# Substitutions in a minibinder against a C-deglycosylation enzyme beta subunit

The target is the C-deglycosylation enzyme beta subunit from Actinomycetes.

Target sequence: MFRERIIVDDSLAVTPDGYELAVRLPWYRALPVSAIEQLEVTLDGARAPDDAITFEVNGRARTLAEARGDWDDVWYVLDDALVRVAAPAPGPAGGTHELQVVLGVRIPYLPVAGKPLLMTERCTKTMPAKETAA

Starting binder sequence: GNNLPHTRVLVGDVEFTIPLGGDPSNTVYPKEVIVRRESPDKVVLYFPDDDVTISIEKRSDSEFLLRLTQDGEVQDFRLTVHDDGSSTLERIPN

Modelled complex:
């Protein structure tokens, strides 16, 4: 079932260059990686620059710009995308943080009037930040 | 690619085109769809490979209800056709 919110619960983690989280495709069928039109990440009200964001599926991490050239790679419904953000890590105070993700994906098999259908999802969750293994 | 078989359906005055995968290596496009027209403003699409039903029903000049049924669970989406001809799909909260 794909009713889950796109942000995977309890996936926020501190990394050496910032933070990471996991995102799940909010659709019932796999979509090409090149169909991702929009990926925005906001942590505690601070929106990450687009060029600070990479996502990883199938063992390959890419920016959205790099992903648009990848016609053969597929994001499968049950696979989490690992999203890494090169931006200030969450602070130590309080223990919980607010994440917001906006994900826009094209659905190539449901064009309307000859134009691609764009599915947009917004998800906001609060969760603790974990440390990643050193 | 662009040589895929297509199924075309009208819902009201808006055409939906469903490209179908003809190549086993292409897992993105569905292999078949079964169409049932319920009215000029409503069609029901069944995708056997996924065991998913998608109904599309016109609600207004620019808005359609897209209802997805999978494993007995229903999820509704607002499909909007914009003045520039683009279309968006947004989940309707429970």

All structures and binding outcomes here are computer predictions, not measurements.

## Step 1: I to M at position 54

As a result of I to M at binder position 54, predicted affinity increases over the starting design. In strand 5, I54 rests against target Y28. Methionine keeps that contact and also reaches target W27 and L110, so its longer, flexible side chain probably fills this hydrophobic patch better. The variant becomes the current lead.

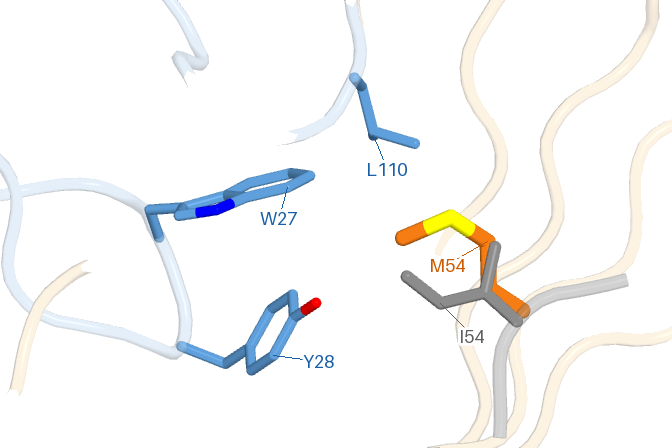
I to M at position 54 beside target W27, Y28 and L110, with the old side chain gray, the new one orange and target residues blue, as in all close-ups. Only one of the repeated predictions is pictured each time, with dashes for its possible hydrogen bonds; the text follows the consensus of the predictions, so the two can differ.

## Step 2: V to I at position 52, F to L at position 77

Together, V to I at position 52 and F to L at position 77 are predicted to be unfavorable for binding. Either residue at 52 contacts target Y28. In strand 7, however, F77 lies against target W27, whereas leucine only grazes W27, M119 and E121. Losing the aromatic ring may be the cost, although the substitutions are not tested separately. Neither is kept.

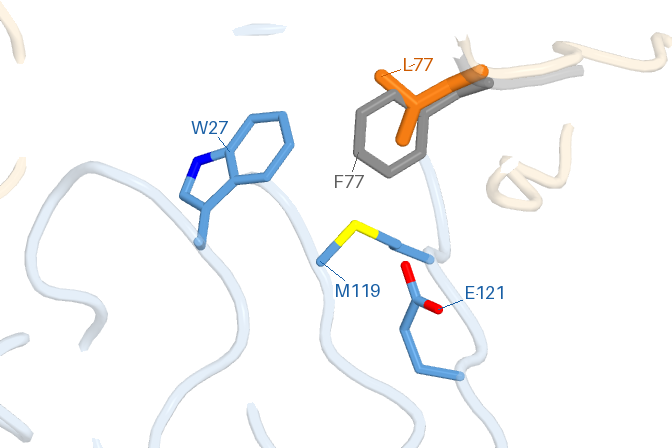
F to L at position 77, with target W27, M119 and E121.

## Step 3: L to K at position 68

The predicted affinity of the variant with L to K at position 68, set against the current lead, comes out far behind. L68, in strand 6, touches target W27 and Y28; lysine retains only Y28. A charged group probably suits this aromatic surface poorly, and new contacts from binder F77 and L79 do not compensate. Leucine stays.

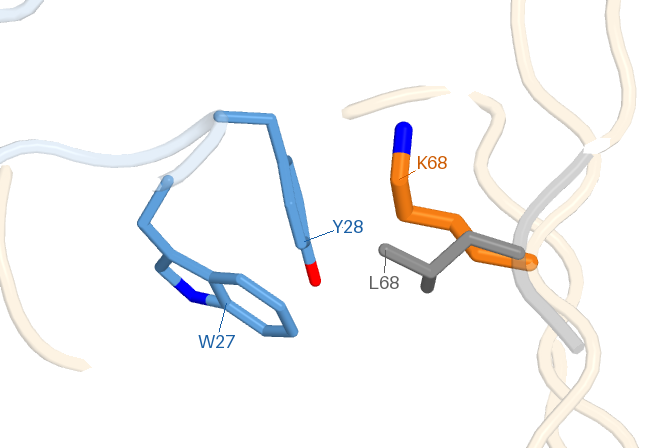
L to K at position 68, with target W27 and Y28.

## Step 4: I to E at position 18

As far as binding the target goes, I to E at position 18 is predicted to be detrimental. Both side chains, in strand 2, only brush target Y109 and L110, but neighboring binder P19 loses its contact with target P111. A carboxylate near these nonpolar groups may unsettle the strand. The substitution is dropped.

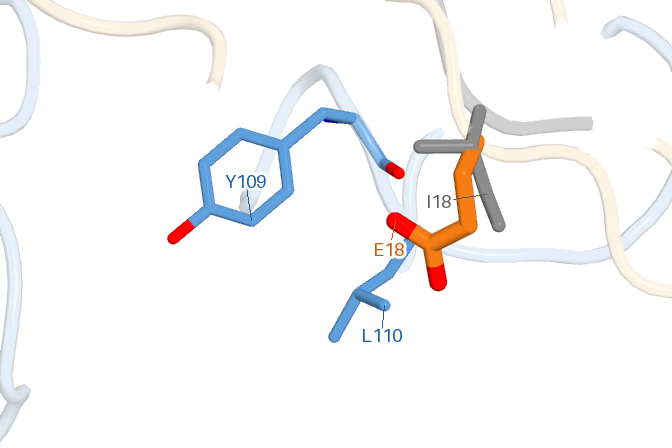
I to E at position 18, with target Y109 and L110.

## Step 5: F to M at position 47

With F to M at position 47, predicted affinity holds. In strand 4, methionine meets target Y28 more fully than phenylalanine does. Binder I18 and F77 gain contacts with target L110 and M119 respectively, while binder P19 loses target P111. These shifts bring no net advantage, and the current lead stands.

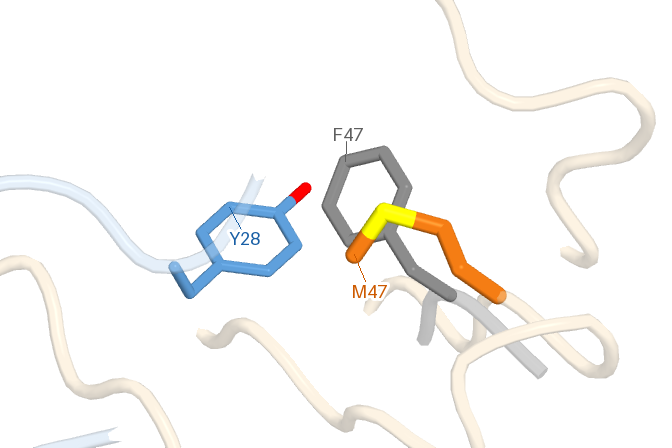
F to M at position 47, with target Y28.

## Step 6: R to Y at position 91

Changing R to Y at position 91 is unfavorable for predicted binding. R91, in strand 8, forms a salt bridge with target E121 and hydrogen-bonds to the backbone of target P26. Tyrosine contacts target R3 and E121, with hydrogen bonds involving backbone atoms, but cannot pair charges. The lost salt bridge is a likely cause, and binder T27 also parts from target Y76. Arginine stays.

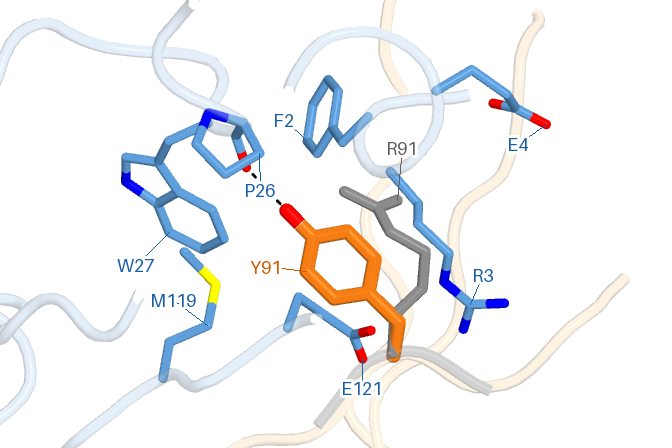
R to Y at position 91, with target residues including R3, P26 and E121.

## Step 7: S to D at position 87

The variant with S to D at position 87 falls behind the current lead in predicted affinity. Aspartate still touches target V112, but the backbone hydrogen bond from this strand 8 position to target L118 disappears. So do those linking binder E15, T17 and D84 to target A113, P111 and K115, respectively. A larger, charged residue seems to pry this target segment away. It is not kept.

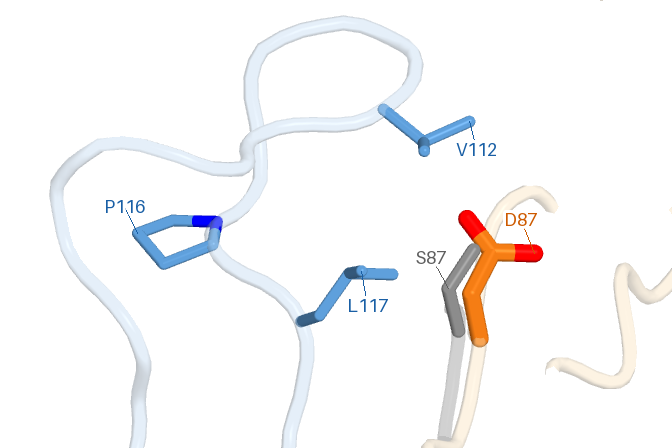
S to D at position 87, with target V112, P116 and L117.

## Step 8: T to V at position 7, F to Y at position 77

For binding the target, T to V at position 7 with F to Y at position 77 is predicted to be beneficial. Position 7, in strand 1, makes no lasting target contact with either residue. Y77 preserves the ring against target W27 and also reaches target F2, although binder T27 loses target Y76. The wider aromatic contact is a plausible explanation, but neither substitution can be credited alone. Both enter the current lead.

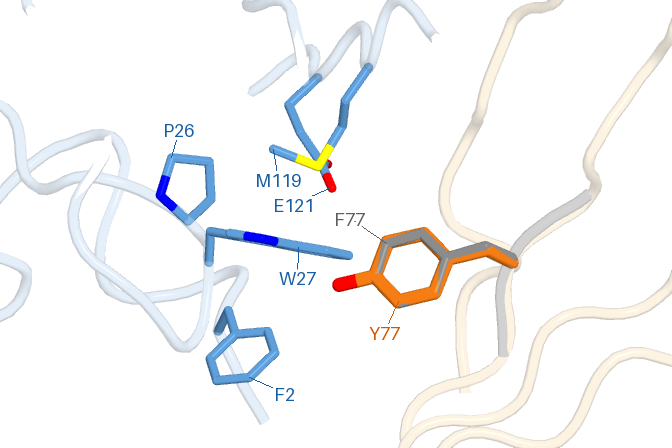
F to Y at position 77, with target residues including F2 and W27.

## Step 9: Q to M at position 75

As a result of Q to M at position 75, predicted affinity decreases sharply. Q75, in strand 7, skims target M1 and F2. Methionine settles against F2, but the salt bridge between binder R91 and target E121 is lost. That may contribute, though the contacts do not fully explain so large a drop. Glutamine stays.

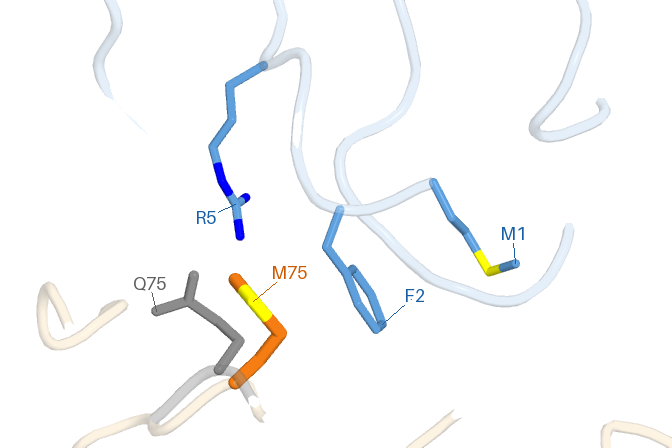
Q to M at position 75, with target M1, F2 and R5.

## Step 10: P to Y at position 19

Substituting P to Y at position 19 is highly favorable for predicted binding. Tyrosine keeps proline's contacts with target Y109 and P111 and adds a backbone-to-backbone hydrogen bond with Y109. Proline lacks an amide hydrogen, so replacing it probably lets strand 2 extend its pairing with the target. Binder V28 also gains contact with target V74. The variant becomes the current lead.

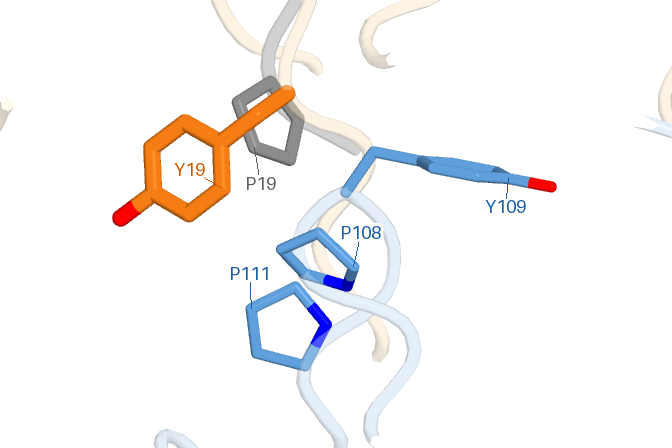
P to Y at position 19, with target P108, Y109 and P111.

## Step 11: D to K at position 49, L to Y at position 89

The predicted affinity of the variant with D to K at position 49 and L to Y at position 89 comes out far behind, and its placement on the target is unreliable. In the current lead, loop residue D49 lightly touches target R29. L89, in strand 8, nestles among target W27, L117 and M119 while its backbone hydrogen-bonds to target L118 and T120. Lysine might repel R29, and tyrosine might crowd leucine's site. Both are discarded.

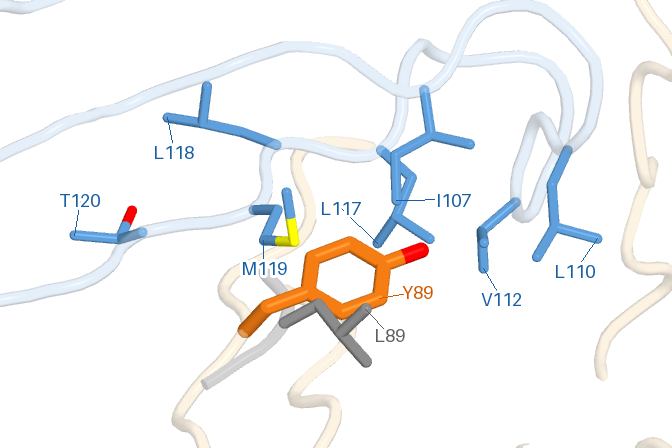
L to Y at position 89, with the variant laid onto the earlier design's pose near target residues including L117 and M119.

## Step 12: F to Y at position 47, V to L at position 52

As far as predicted binding goes, F to Y at position 47 with V to L at position 52 is neutral. Position 47 still only grazes target Y28, and position 52 still rests against it. These conservative substitutions appear to be tolerated, but neither is carried forward.

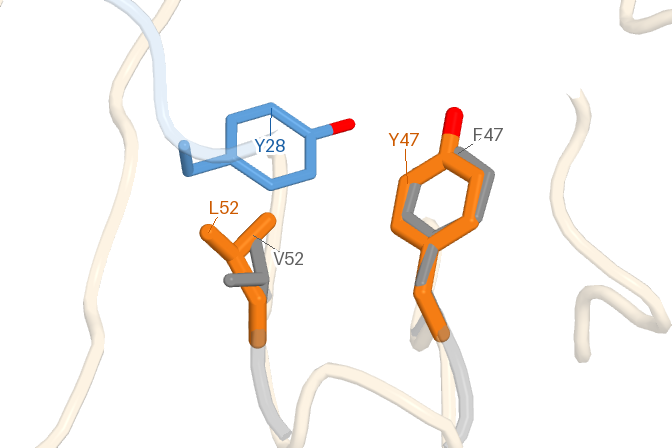
V to L at position 52 and F to Y at position 47, with target Y28.

## Step 13: F to M at position 16, L to Y at position 89

With F to M at position 16 and L to Y at position 89, predicted affinity falls steeply, again without a trustworthy placement. In the current lead, F16 in strand 2 covers target V112. Y89 is common to this step and step 11, suggesting that it is too bulky for its site, though it is never tested alone. The current lead stands.

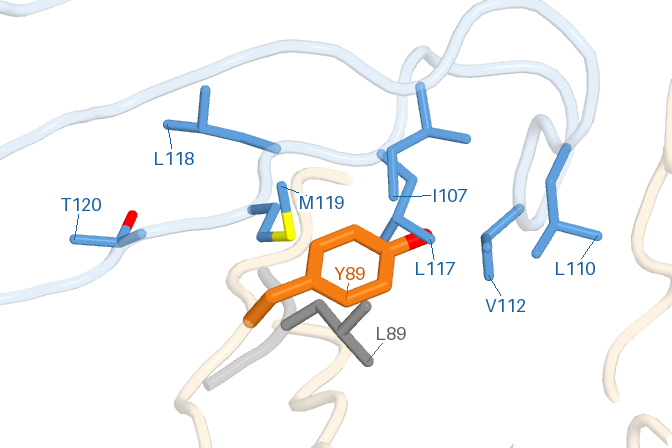
L to Y at position 89, with this variant laid onto the earlier design's pose near target residues including V112, L117 and M119.

## Step 14: N to Q at position 26, L to Q at position 89

The pair N to Q at position 26 and L to Q at position 89 is predicted to be unfavorable for binding. Loop position 26 has no persistent target contact either way. Q89 keeps the backbone hydrogen bonds and the contact with target L117, but loses target W27 and M119. A polar amide probably serves this hydrophobic site poorly, although its effect is not isolated. Neither substitution is kept.

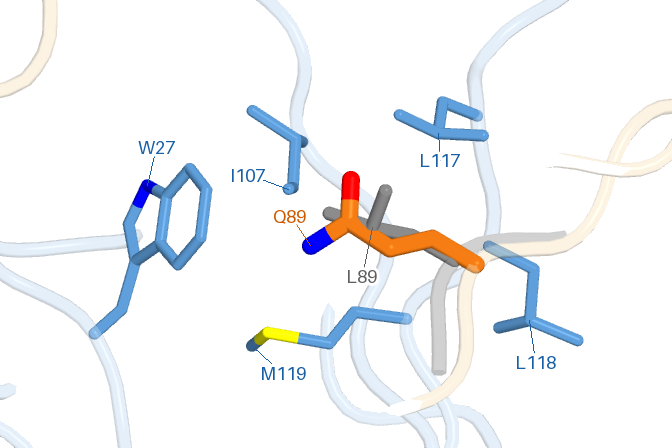
L to Q at position 89, with target residues including W27, L117 and M119.

## Step 15: T to I at position 69

The variant with T to I at position 69 comes out even with the current lead in predicted affinity. T69, in strand 6, just brushes target M1, and isoleucine makes no stable contact, so the added hydrophobicity apparently finds no partner. Threonine stays.

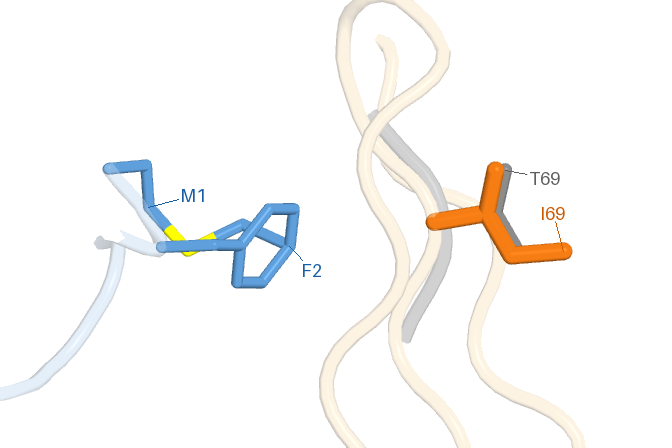
T to I at position 69, with target M1 and F2.

## Step 16: S to R at position 86

For binding the target, S to R at position 86 is predicted to be neutral. Serine, in strand 8, lightly touches target K115, while arginine finds no consistent partner. Binder D84 loses its hydrogen bond to K115 at no evident cost. The substitution is not adopted.

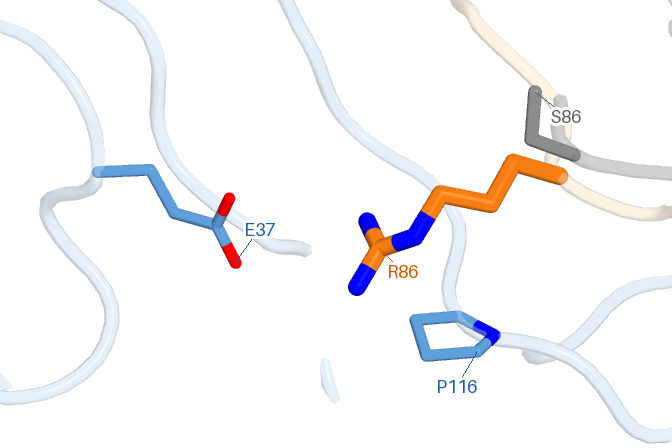
S to R at position 86, with target E37 and P116.

## Step 17: Q to R at position 70

After Q to R at position 70, predicted affinity holds. In strand 6, arginine lies against target M1, which glutamine only skims. Extra contact with this possibly mobile chain end seems to add little, and the current lead stands.

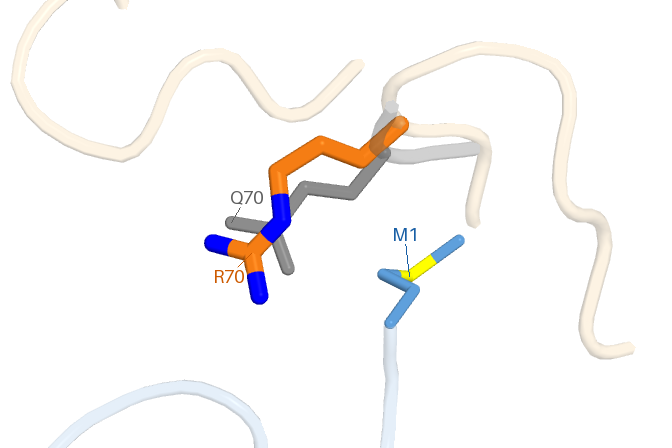
Q to R at position 70, with target M1.

## Step 18: F to E at position 16, L to M at position 66

Together, F to E at position 16 and L to M at position 66 are highly unfavorable for predicted binding. Glutamate loses phenylalanine's contact with target V112, and binder E15 and T17 lose their backbone hydrogen bonds to target A113 and P111. Position 66, in strand 6, trades a marginal contact with target L110 for one with target W27. A charge at 16 plausibly loosens strand 2 from the target, though M66 may contribute. New contacts from binder V28, F47 and D50 do not compensate, and both substitutions are dropped.

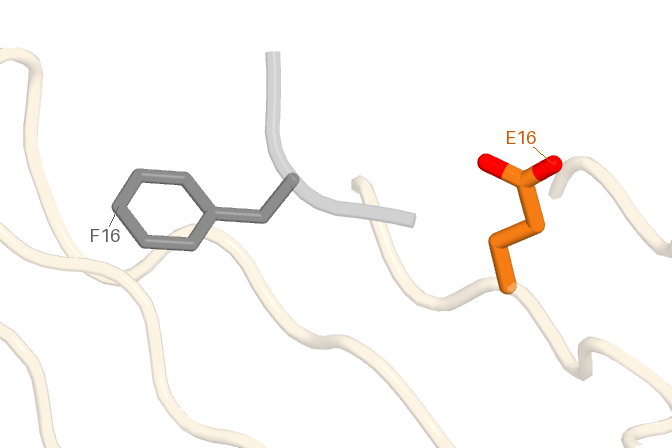
F to E at position 16, with the old binder laid onto the new pose and no target residue close enough to draw.

## What the predictions favor

The best design comes from step 10 and carries T to V at position 7, P to Y at 19, I to M at 54 and F to Y at 77. It is predicted to bind far better than the starting design, with a confidently modelled interface.

Final binder sequence: GNNLPHVRVLVGDVEFTIYLGGDPSNTVYPKEVIVRRESPDKVVLYFPDDDVTMSIEKRSDSEFLLRLTQDGEVQDYRLTVHDDGSSTLERIPN

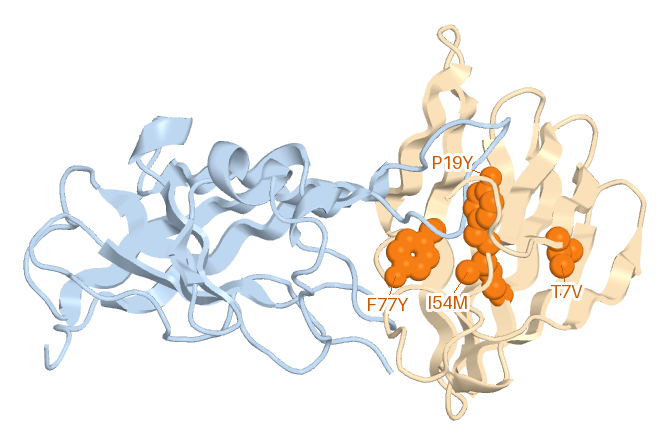
The final complex, with the target pale blue, the binder pale orange and side chains that differ from the start as orange spheres.

The predictions favor a binder that holds target residues 109 to 120 through backbone hydrogen bonds from strands 2 and 8. Binder position 19 benefits from tyrosine, probably for its free backbone amide. Position 87 suits a small, uncharged residue, and F16 supplies a hydrophobic contact with target V112. Leucine appears to have the size and nonpolar character needed at binder position 89.

Around target W27 and Y28, the predictions favor hydrophobic binder side chains: methionine at 54, leucine at 68 and probably an aromatic ring at 77. Binder R91 is best kept opposite target E121, and glutamine at 75. Binder D50 also forms a salt bridge with target R29, though its importance is untested.

The changes to avoid, by these predictions, are acidic residues at binder positions 18, 87 and probably 16, lysine at 68, methionine at 75, loss of the charge at 91, and probably bulky or polar residues at 89. The substitutions tried at 47, 69, 70 and 86 leave predicted affinity about the same.